# Designing a minibinder for a Lachnospiraceae molecular chaperone

The target was a molecular chaperone from unclassified Lachnospiraceae, or possibly one domain of it.

Target sequence: MEDIRTQQIEAVEVLKDYNERLVRSMKNIIPELEGDRKKDTDKFLDEIIKGINWEIGILNGTMELINEGEERVKKEEINGSILKLSKALEGKQDHEIATSLKETLPVFENFGKVAEEVLKLVK

Starting binder sequence: MPPDDEEREEIREAFVEAPARYLLRRARGNPEKRREIAEAVREYEEAKRRAGSPRAQYLAYRAVVAALERLLEELR

Here is the predicted structure of the unmutated complex.
Amino acid sequence: MEDIRTQQIEAVEVLKDYNERLVRSMKNIIPELEGDRKKDTDKFLDEIIKGINWEIGILNGTMELINEGEERVKKEEINGSILKLSKALEGKQDHEIATSLKETLPVFENFGKVAEEVLKLVK
Amino acid sequence: MPPDDEEREEIREAFVEAPARYLLRRARGNPEKRREIAEAVREYEEAKRRAGSPRAQYLAYRAVVAALERLLEELR
Repeated sequence: MEDIRTQQIEAVEVLKDYNERLVRSMKNIIPELEGDRKKDTDKFLDEIIKGINWEIGILNGTMELINEGEERVKKEEINGSILKLSKALEGKQDHEIATSLKETLPVFENFGKVAEEVLKLVK
Repeated sequence: MPPDDEEREEIREAFVEAPARYLLRRARGNPEKRREIAEAVREYEEAKRRAGSPRAQYLAYRAVVAALERLLEELR
């Protein structure tokens, strides 16, 4: 028998691990976009954007557990961050993208804190 | 001076490993889907090993990320 709650707990464990790496990647690329560009900065940015989309997918798949008992994550926060970042990417200006990532970073740091909090509550 | 290339490679591998682990847990009880996920990762590892250039490695990475995104959509 498949226990939905157990599946969501395991998915939140993956979310916490993934989020740590994604947040670190955002912190690493910001100075590159602000002037310290490397040969593969464009490729790294593409990877980070795909990673952001993937984390959002995990969040959407675990929203019920994450918000059990109290609202910890709002879809509006997720969608707002994505929209701002998407607009900056269309402009293709490094400084605008870096600024958008700086605004996105604390939102994603909070997702990691929420994942950690949820795991403590269910263990 | 931080060794950026090593850390960036660790981050890239995590962008494959963690999504694959998540999908395998989502596909518990679906052996057909679990085989598809494992095959996508295996194909990536083989393509990465055979890659003769950083561009070829990057293309293999993009392919596996796209495959994992498609597999996630199928598990909705």

All structures were computed, and the effect of each edit was inferred from the predicted interface rather than measured.

## The hydrophobic and charged faces of the first helix

Given F15→I, the model expected diminished binding compared with the starting design, which served as the first template. In the binder's first helix, F15 had packed against target Y18, L22 and E47, whereas the variant could not be placed reliably on the target. Isoleucine is hydrophobic too, but smaller and branched near the backbone, so it may have left the ring's space unfilled. The edit was dropped.

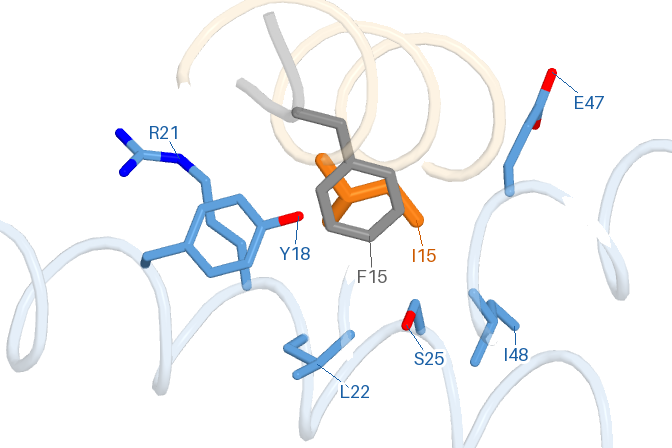
Binder F15→I near target Y18, L22 and E47, with the old side chain gray, the new one orange and target residues blue. The close-ups each come from a single predicted structure, whose polar contacts are dashed; the text goes by what most predictions agree on, which may be fewer bonds.

The binder was next changed by F15→L, and the predicted consequence was impaired binding. Again the model settled on no clear arrangement, and the template stayed. Leucine suits a helix better than isoleucine does, so the shared problem was probably the loss of a broad aromatic surface against target Y18 and L22.

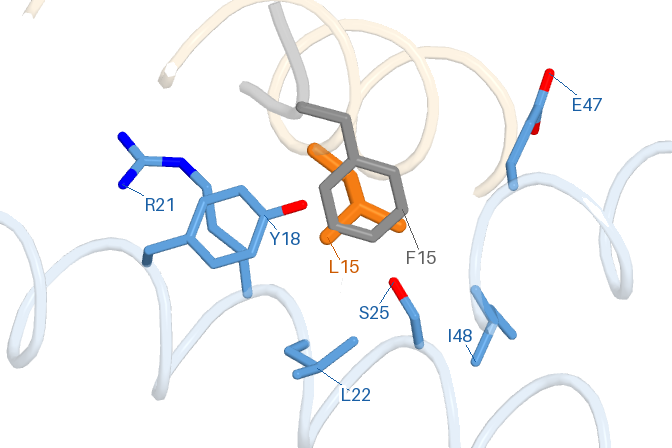
Binder F15→L beside target Y18, L22, E47 and I48.

Applied to the template, R8→E disfavored predicted binding and was set aside. Binder R8, near the start of the first helix, had formed salt bridges with target E32 and D40 and lain against D40 and F44. The variant's position on the target was uncertain. Reversing the charge beside these carboxylates would be expected to turn attraction into repulsion.

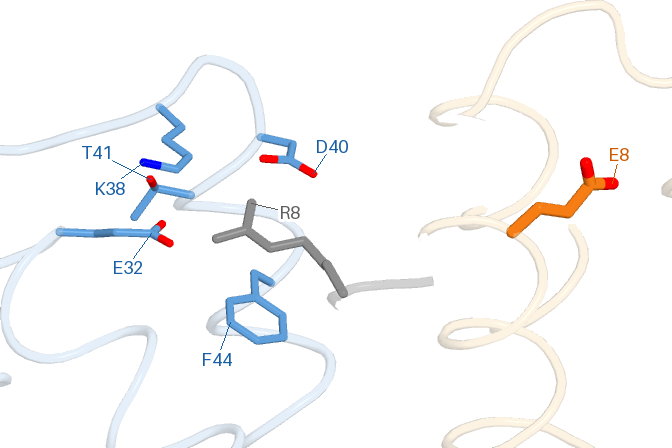
Binder R8→E, laid onto the template's pose, near target E32, K38, D40 and F44.

R8→N/A14→F appeared to impair modelled binding severely, and neither edit was kept. Asparagine is too short and lacks the charge to reproduce binder R8's salt bridges, while phenylalanine added bulk where binder A14 had rested against target R21. Either could have been disruptive, and with no dependable complex their effects could not be separated.

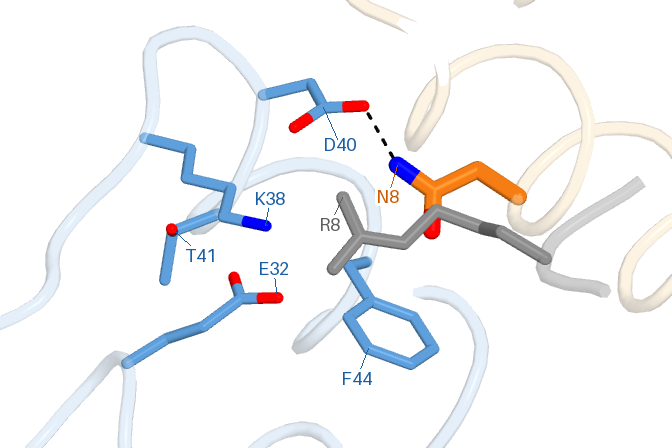
Binder R8→N with target E32, K38, D40 and F44.

## The end of the first helix and the third helix

Given R25→N/Y58→A, the model expected greatly improved binding. Binder R25, at the end of the first helix, had packed on target E10 and V14, hydrogen-bonded to the E10 backbone and formed a salt bridge with E13. The shorter N25 instead hydrogen-bonded to the backbone of target Q7. In the third helix, binder Y58 had packed on target K43 and hydrogen-bonded to D46, while alanine only grazed K43.

Binder R62 also no longer sat close to the like-charged target K50. The gain may have come from that relief or from a better fit around Q7, but neither edit could be credited alone. This variant became the template.

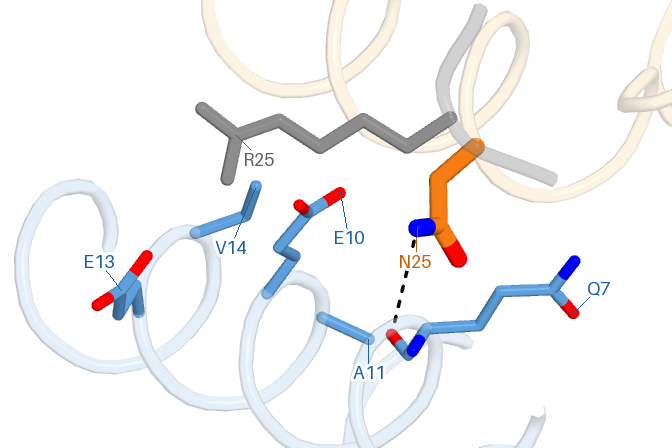
Binder R25→N near target Q7, E10, E13 and V14.

The new template was changed by Y22→R/L23→K, and what followed was a large predicted loss of binding. Binder Y22 had packed on target A11 and I58, and binder L23 on target W54. The variant had no well-defined binding position and was discarded. Charged side chains were probably a poor match for this nonpolar surface, although the responsibility could not be divided between them.

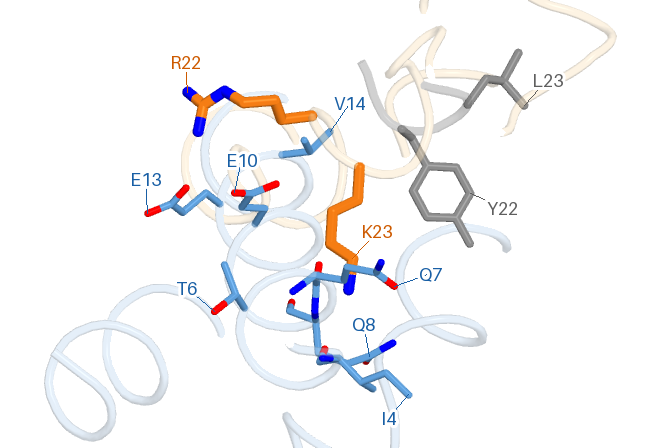
Binder Y22→R/L23→K, laid onto the template's pose, with target Q7, E10, E13 and V14.

## Along the first helix and into the loop

Applied to the template, E7→N/F15→L strongly disfavored predicted binding. Binder E7 had made a salt bridge with target R24 and a hydrogen bond with N28, and binder F15 had packed on target Y18, L22, E47 and I48. No trustworthy complex emerged, and the pair was dropped. F15→L had already been unfavorable on the starting design, so any added cost of neutralizing position 7 was unclear.

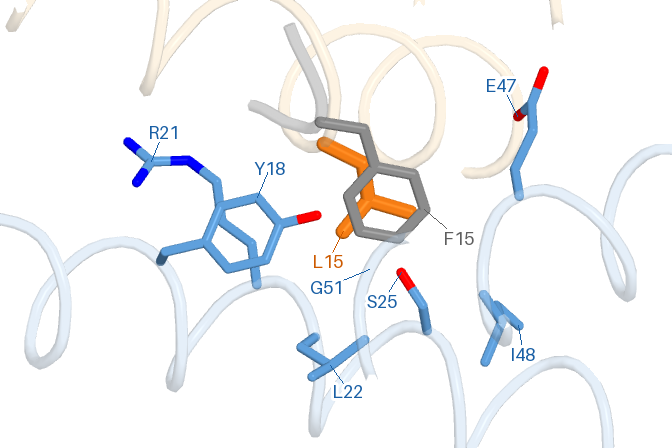
Binder F15→L among target Y18, L22, E47, I48 and G51.

A14→L/N25→M appeared to weaken modelled binding greatly, so the template was retained. Leucine enlarged the small binder residue lying against target R21, and methionine removed the amide at the position that hydrogen-bonded to target Q7. The model could not position the variant with confidence. Both larger residues tried at position 14 had now fared badly, which hinted at limited room, but each had come with another edit.

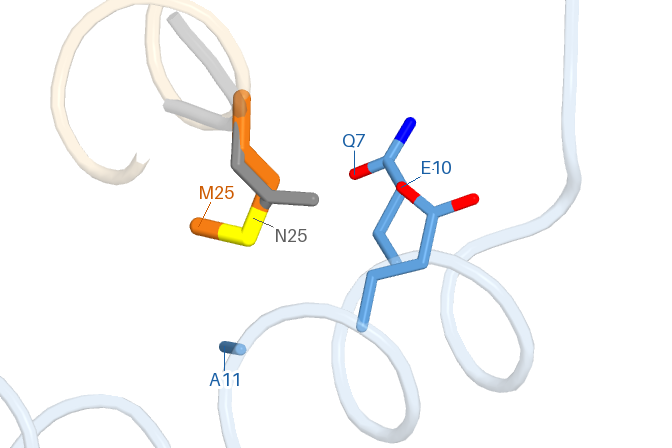
Binder N25→M next to target Q7, E10 and A11.

Given E7→Y, the model expected weaker binding, and the edit was not kept. The tyrosine packed against target R24 and N28, but glutamate's salt bridge and hydrogen bond were gone. Nearby, binder I11 exchanged its contact with target R24 for one with R21. Packing alone apparently did not replace a negative charge opposite the arginine.

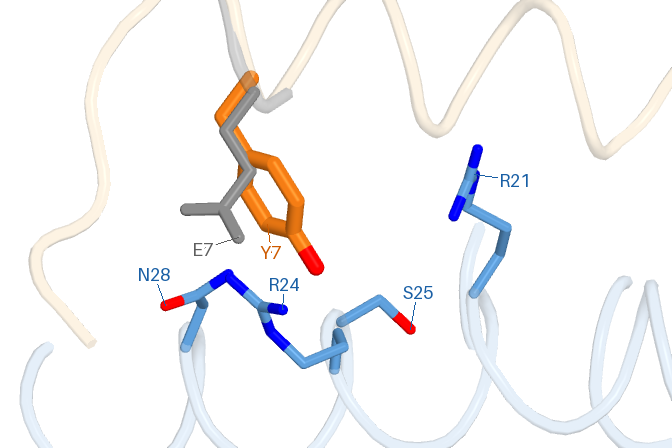
Binder E7→Y with target R21, R24, S25 and N28.

The binder was changed by L23→I, with a steep fall in predicted binding. Binder L23 had rested on target W54, and the variant, which was discarded, had no reliable placement. The two side chains are isomers, so hydrophobicity hardly explained the result. Isoleucine's branch near the backbone may have fitted the helix or the tryptophan less well, though the contacts could not show this.

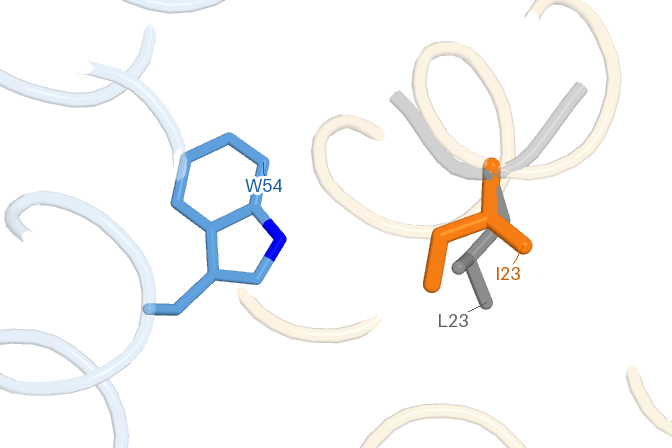
Binder L23→I and target W54.

Applied to the template, R12→N heavily disfavored modelled binding and was rejected. Binder R12 had formed salt bridges with target D40 and E47 and also packed along E47. With asparagine, the model was unsure where the binder belonged. A short, neutral amide probably lacked both the reach and the charge to span those acidic residues.

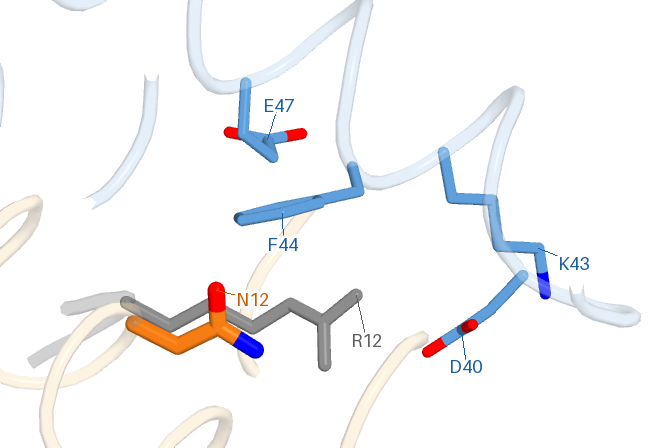
Binder R12→N near target D40, K43, F44 and E47.

R21→L appeared to reduce predicted binding sharply, leaving the template in place. Binder R21 had packed on target V14 and formed a salt bridge with target D17, using its hydrocarbon stem and charged tip in a way typical of arginine. Leucine could offer only the nonpolar part. The variant's complex was unresolved, so the importance of the lost charge remained an inference.

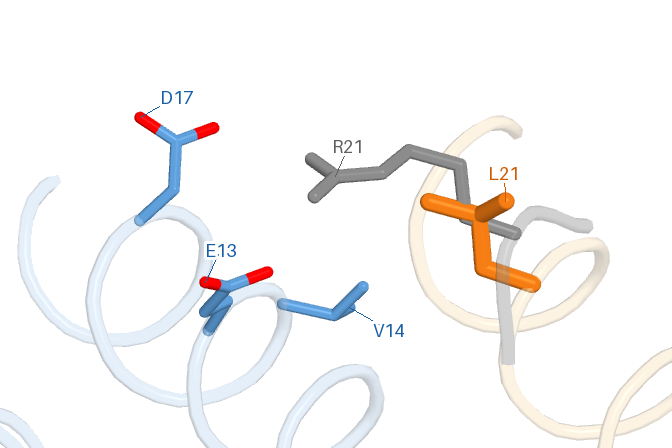
Binder R21→L beside target E13, V14 and D17.

Given Y22→F/R28→N, the model expected much weaker binding, and neither edit was carried forward. Binder F22 kept tyrosine's packing on target A11 and I58. In the loop after the first helix, binder R28 had packed on target E2 and Q7 and formed salt bridges with E2 and E10, whereas asparagine merely brushed Q7. The contacts pointed to the loop edit as the likelier cause, but a role for the tyrosine hydroxyl was not excluded.

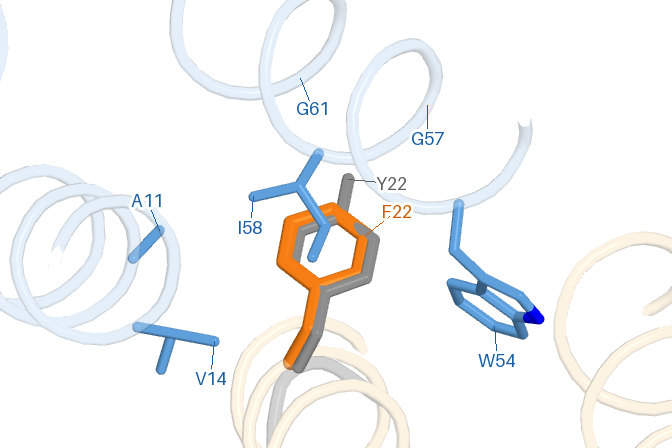
Binder Y22→F near target A11, V14, W54 and I58.

The binder was changed by R8→L, and the predicted result was a large impairment. Binder R8 had paired with target E32 and D40 and packed on D40 and F44, despite the nearby positive charge of target K38. Leucine gave no convincing complex and was dropped. Acidic, neutral polar and hydrophobic replacements had all been unfavorable, the polar one as part of a pair, suggesting that the site called for a long, positive side chain.

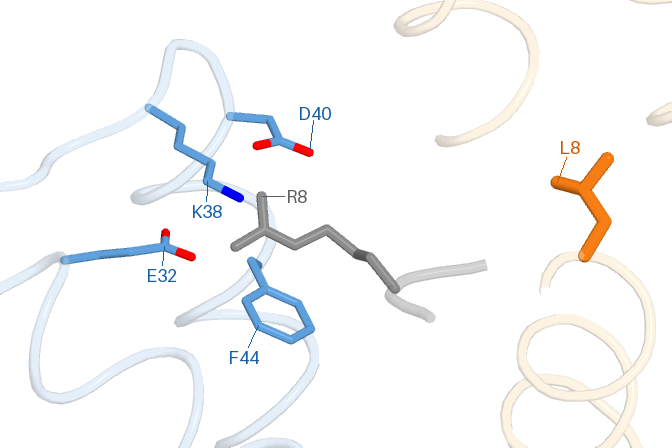
Binder R8→L, laid onto the template's pose, with target E32, K38, D40 and F44.

## The start of the first helix and the third helix

Applied to the template, I11→V disfavored predicted binding and was not retained. Binder I11 had packed against target R24, S25 and F44, but valine reached only S25. Binder F15 also lost its contact with target I48. Removing a single carbon seemed enough to loosen the packing here and one helical turn away.

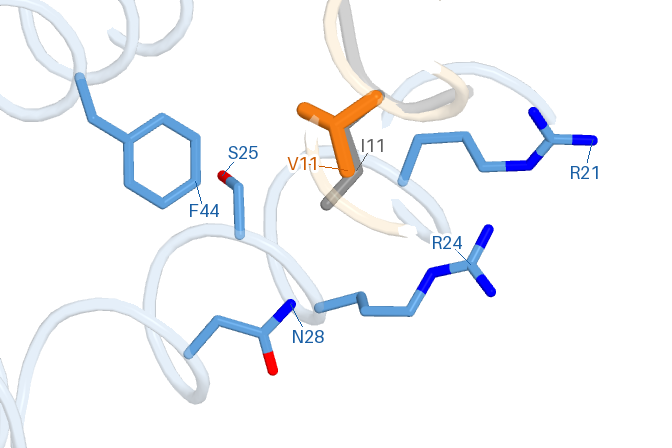
Binder I11→V among target R24, S25 and F44.

I11→G/A63→G appeared to damage modelled binding badly, and the template stood. Glycine removed the side chain with which binder I11 had met target R24, S25 and F44, while binder A63, in the third helix, had made no consistent target contact. The variant could not be placed with any certainty. Lost packing at position 11 would agree with the valine result, but either glycine could also have destabilized its helix.

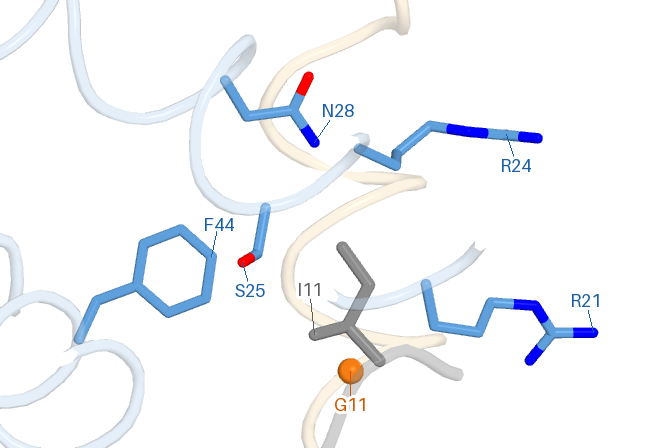
Binder I11→G, laid onto the template's pose, near target R24, S25 and F44.

Given E7→D/A58→Y, the model expected improved binding, and this variant became the template. Binder D7 kept the salt bridge with target R24 and the hydrogen bond with N28, though it no longer packed on R24. The restored binder Y58 again packed on target K43 and hydrogen-bonded to D46, and binder Y61 gained packing on target K50.

Binder R62 returned to the vicinity of target K50, so that like-charge pairing was evidently tolerable. The renewed third-helix contacts were a plausible source of the gain, although neither edit was tested alone. In hindsight, R25→N looked the likelier contributor to the earlier improvement.

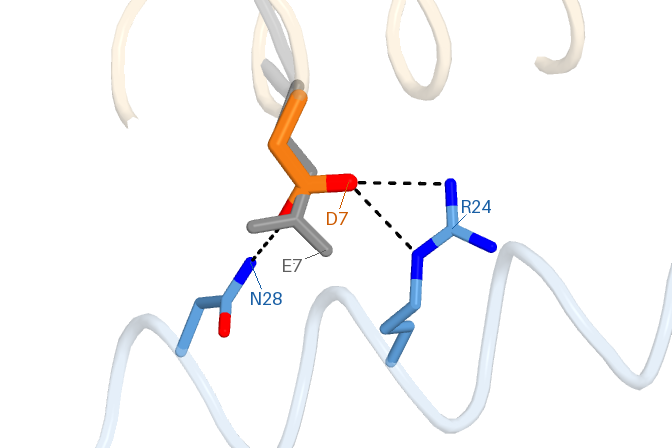
Binder E7→D with target R24 and N28.

The template was then changed by V65→L, and what followed was enhanced predicted binding. This third-helix position made little contact in either form: valine had skimmed target K50 and W54, and leucine skimmed E47. Elsewhere, binder Y22 gained packing on target W54, and binder Y58 and Y61 gained hydrogen bonds to target E47. Lost in exchange were the contacts of binder F15 with target G51, Y58 with D46, and Y61 with K50.

The benefit was therefore probably indirect, perhaps because leucine, which favors helices more than valine does, let the third helix settle differently. The edit was carried forward.

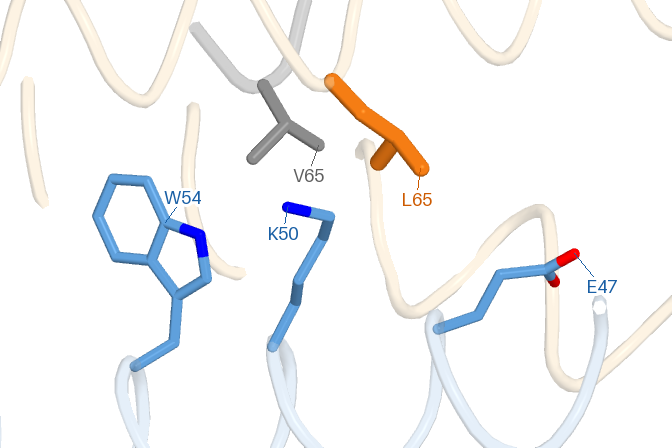
Binder V65→L near target E47, K50 and W54.

Applied to that template, I11→F/R62→K disfavored predicted binding and was dropped. Binder F11 still packed on target R24, S25 and F44. Binder K62, however, had no lasting target contact, whereas arginine had formed a salt bridge with target D46 while lying near K50. Binder D7 also lost its bonds to target R24 and N28, and binder R12 its salt bridge with target D40. The larger ring may have displaced its neighbors, but the lysine could have contributed as well.

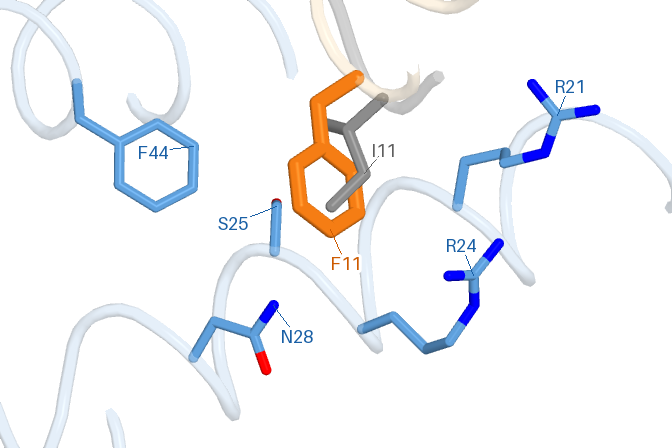
Binder I11→F with target R21, R24, S25, N28 and F44.

## The whole interface

The best design was the V65→L variant, which differed from the start by E7→D/R25→N/V65→L. Its interface was modelled with confidence, and its predicted binding was far better than that of the starting design.

Final binder sequence: MPPDDEDREEIREAFVEAPARYLLNRARGNPEKRREIAEAVREYEEAKRRAGSPRAQYLAYRAVLAALERLLEELR

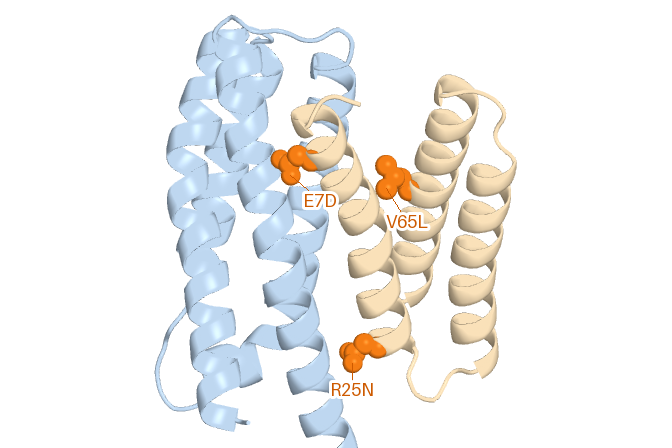
The final complex, with the target pale blue, the binder pale orange and the side chains that differ from the start as orange spheres.

The predictions favored a first helix with closely fitted hydrophobic side chains. These were an aromatic F15 against target Y18, L22 and I48, an isoleucine at position 11 against target S25 and F44, and a leucine at position 23 on target W54. Even conservative replacements at these positions lowered predicted binding. An aromatic residue at binder position 22 and a small one at 14 also seemed suitable, on the weaker evidence of paired edits.

Around that core, the predictions favored complementary charges: binder R8 for target E32 and D40, R12 for D40 and E47, R21 for D17, and an acidic residue at position 7 for target R24. Paired edits also supported binder N25 beside target Q7 and binder R28 opposite target E10. In the third helix, the preferred arrangement had leucine at position 65, binder Y58 and Y61 hydrogen-bonded to target E47, and binder R62 paired with target D46.

The changes to avoid, by these predictions, were neutralizing or reversing the first helix's interface charges, putting charge on the nonpolar patch around target W54 and I58, and shrinking or reshaping the hydrophobic side chains at binder positions 11, 15 and 23.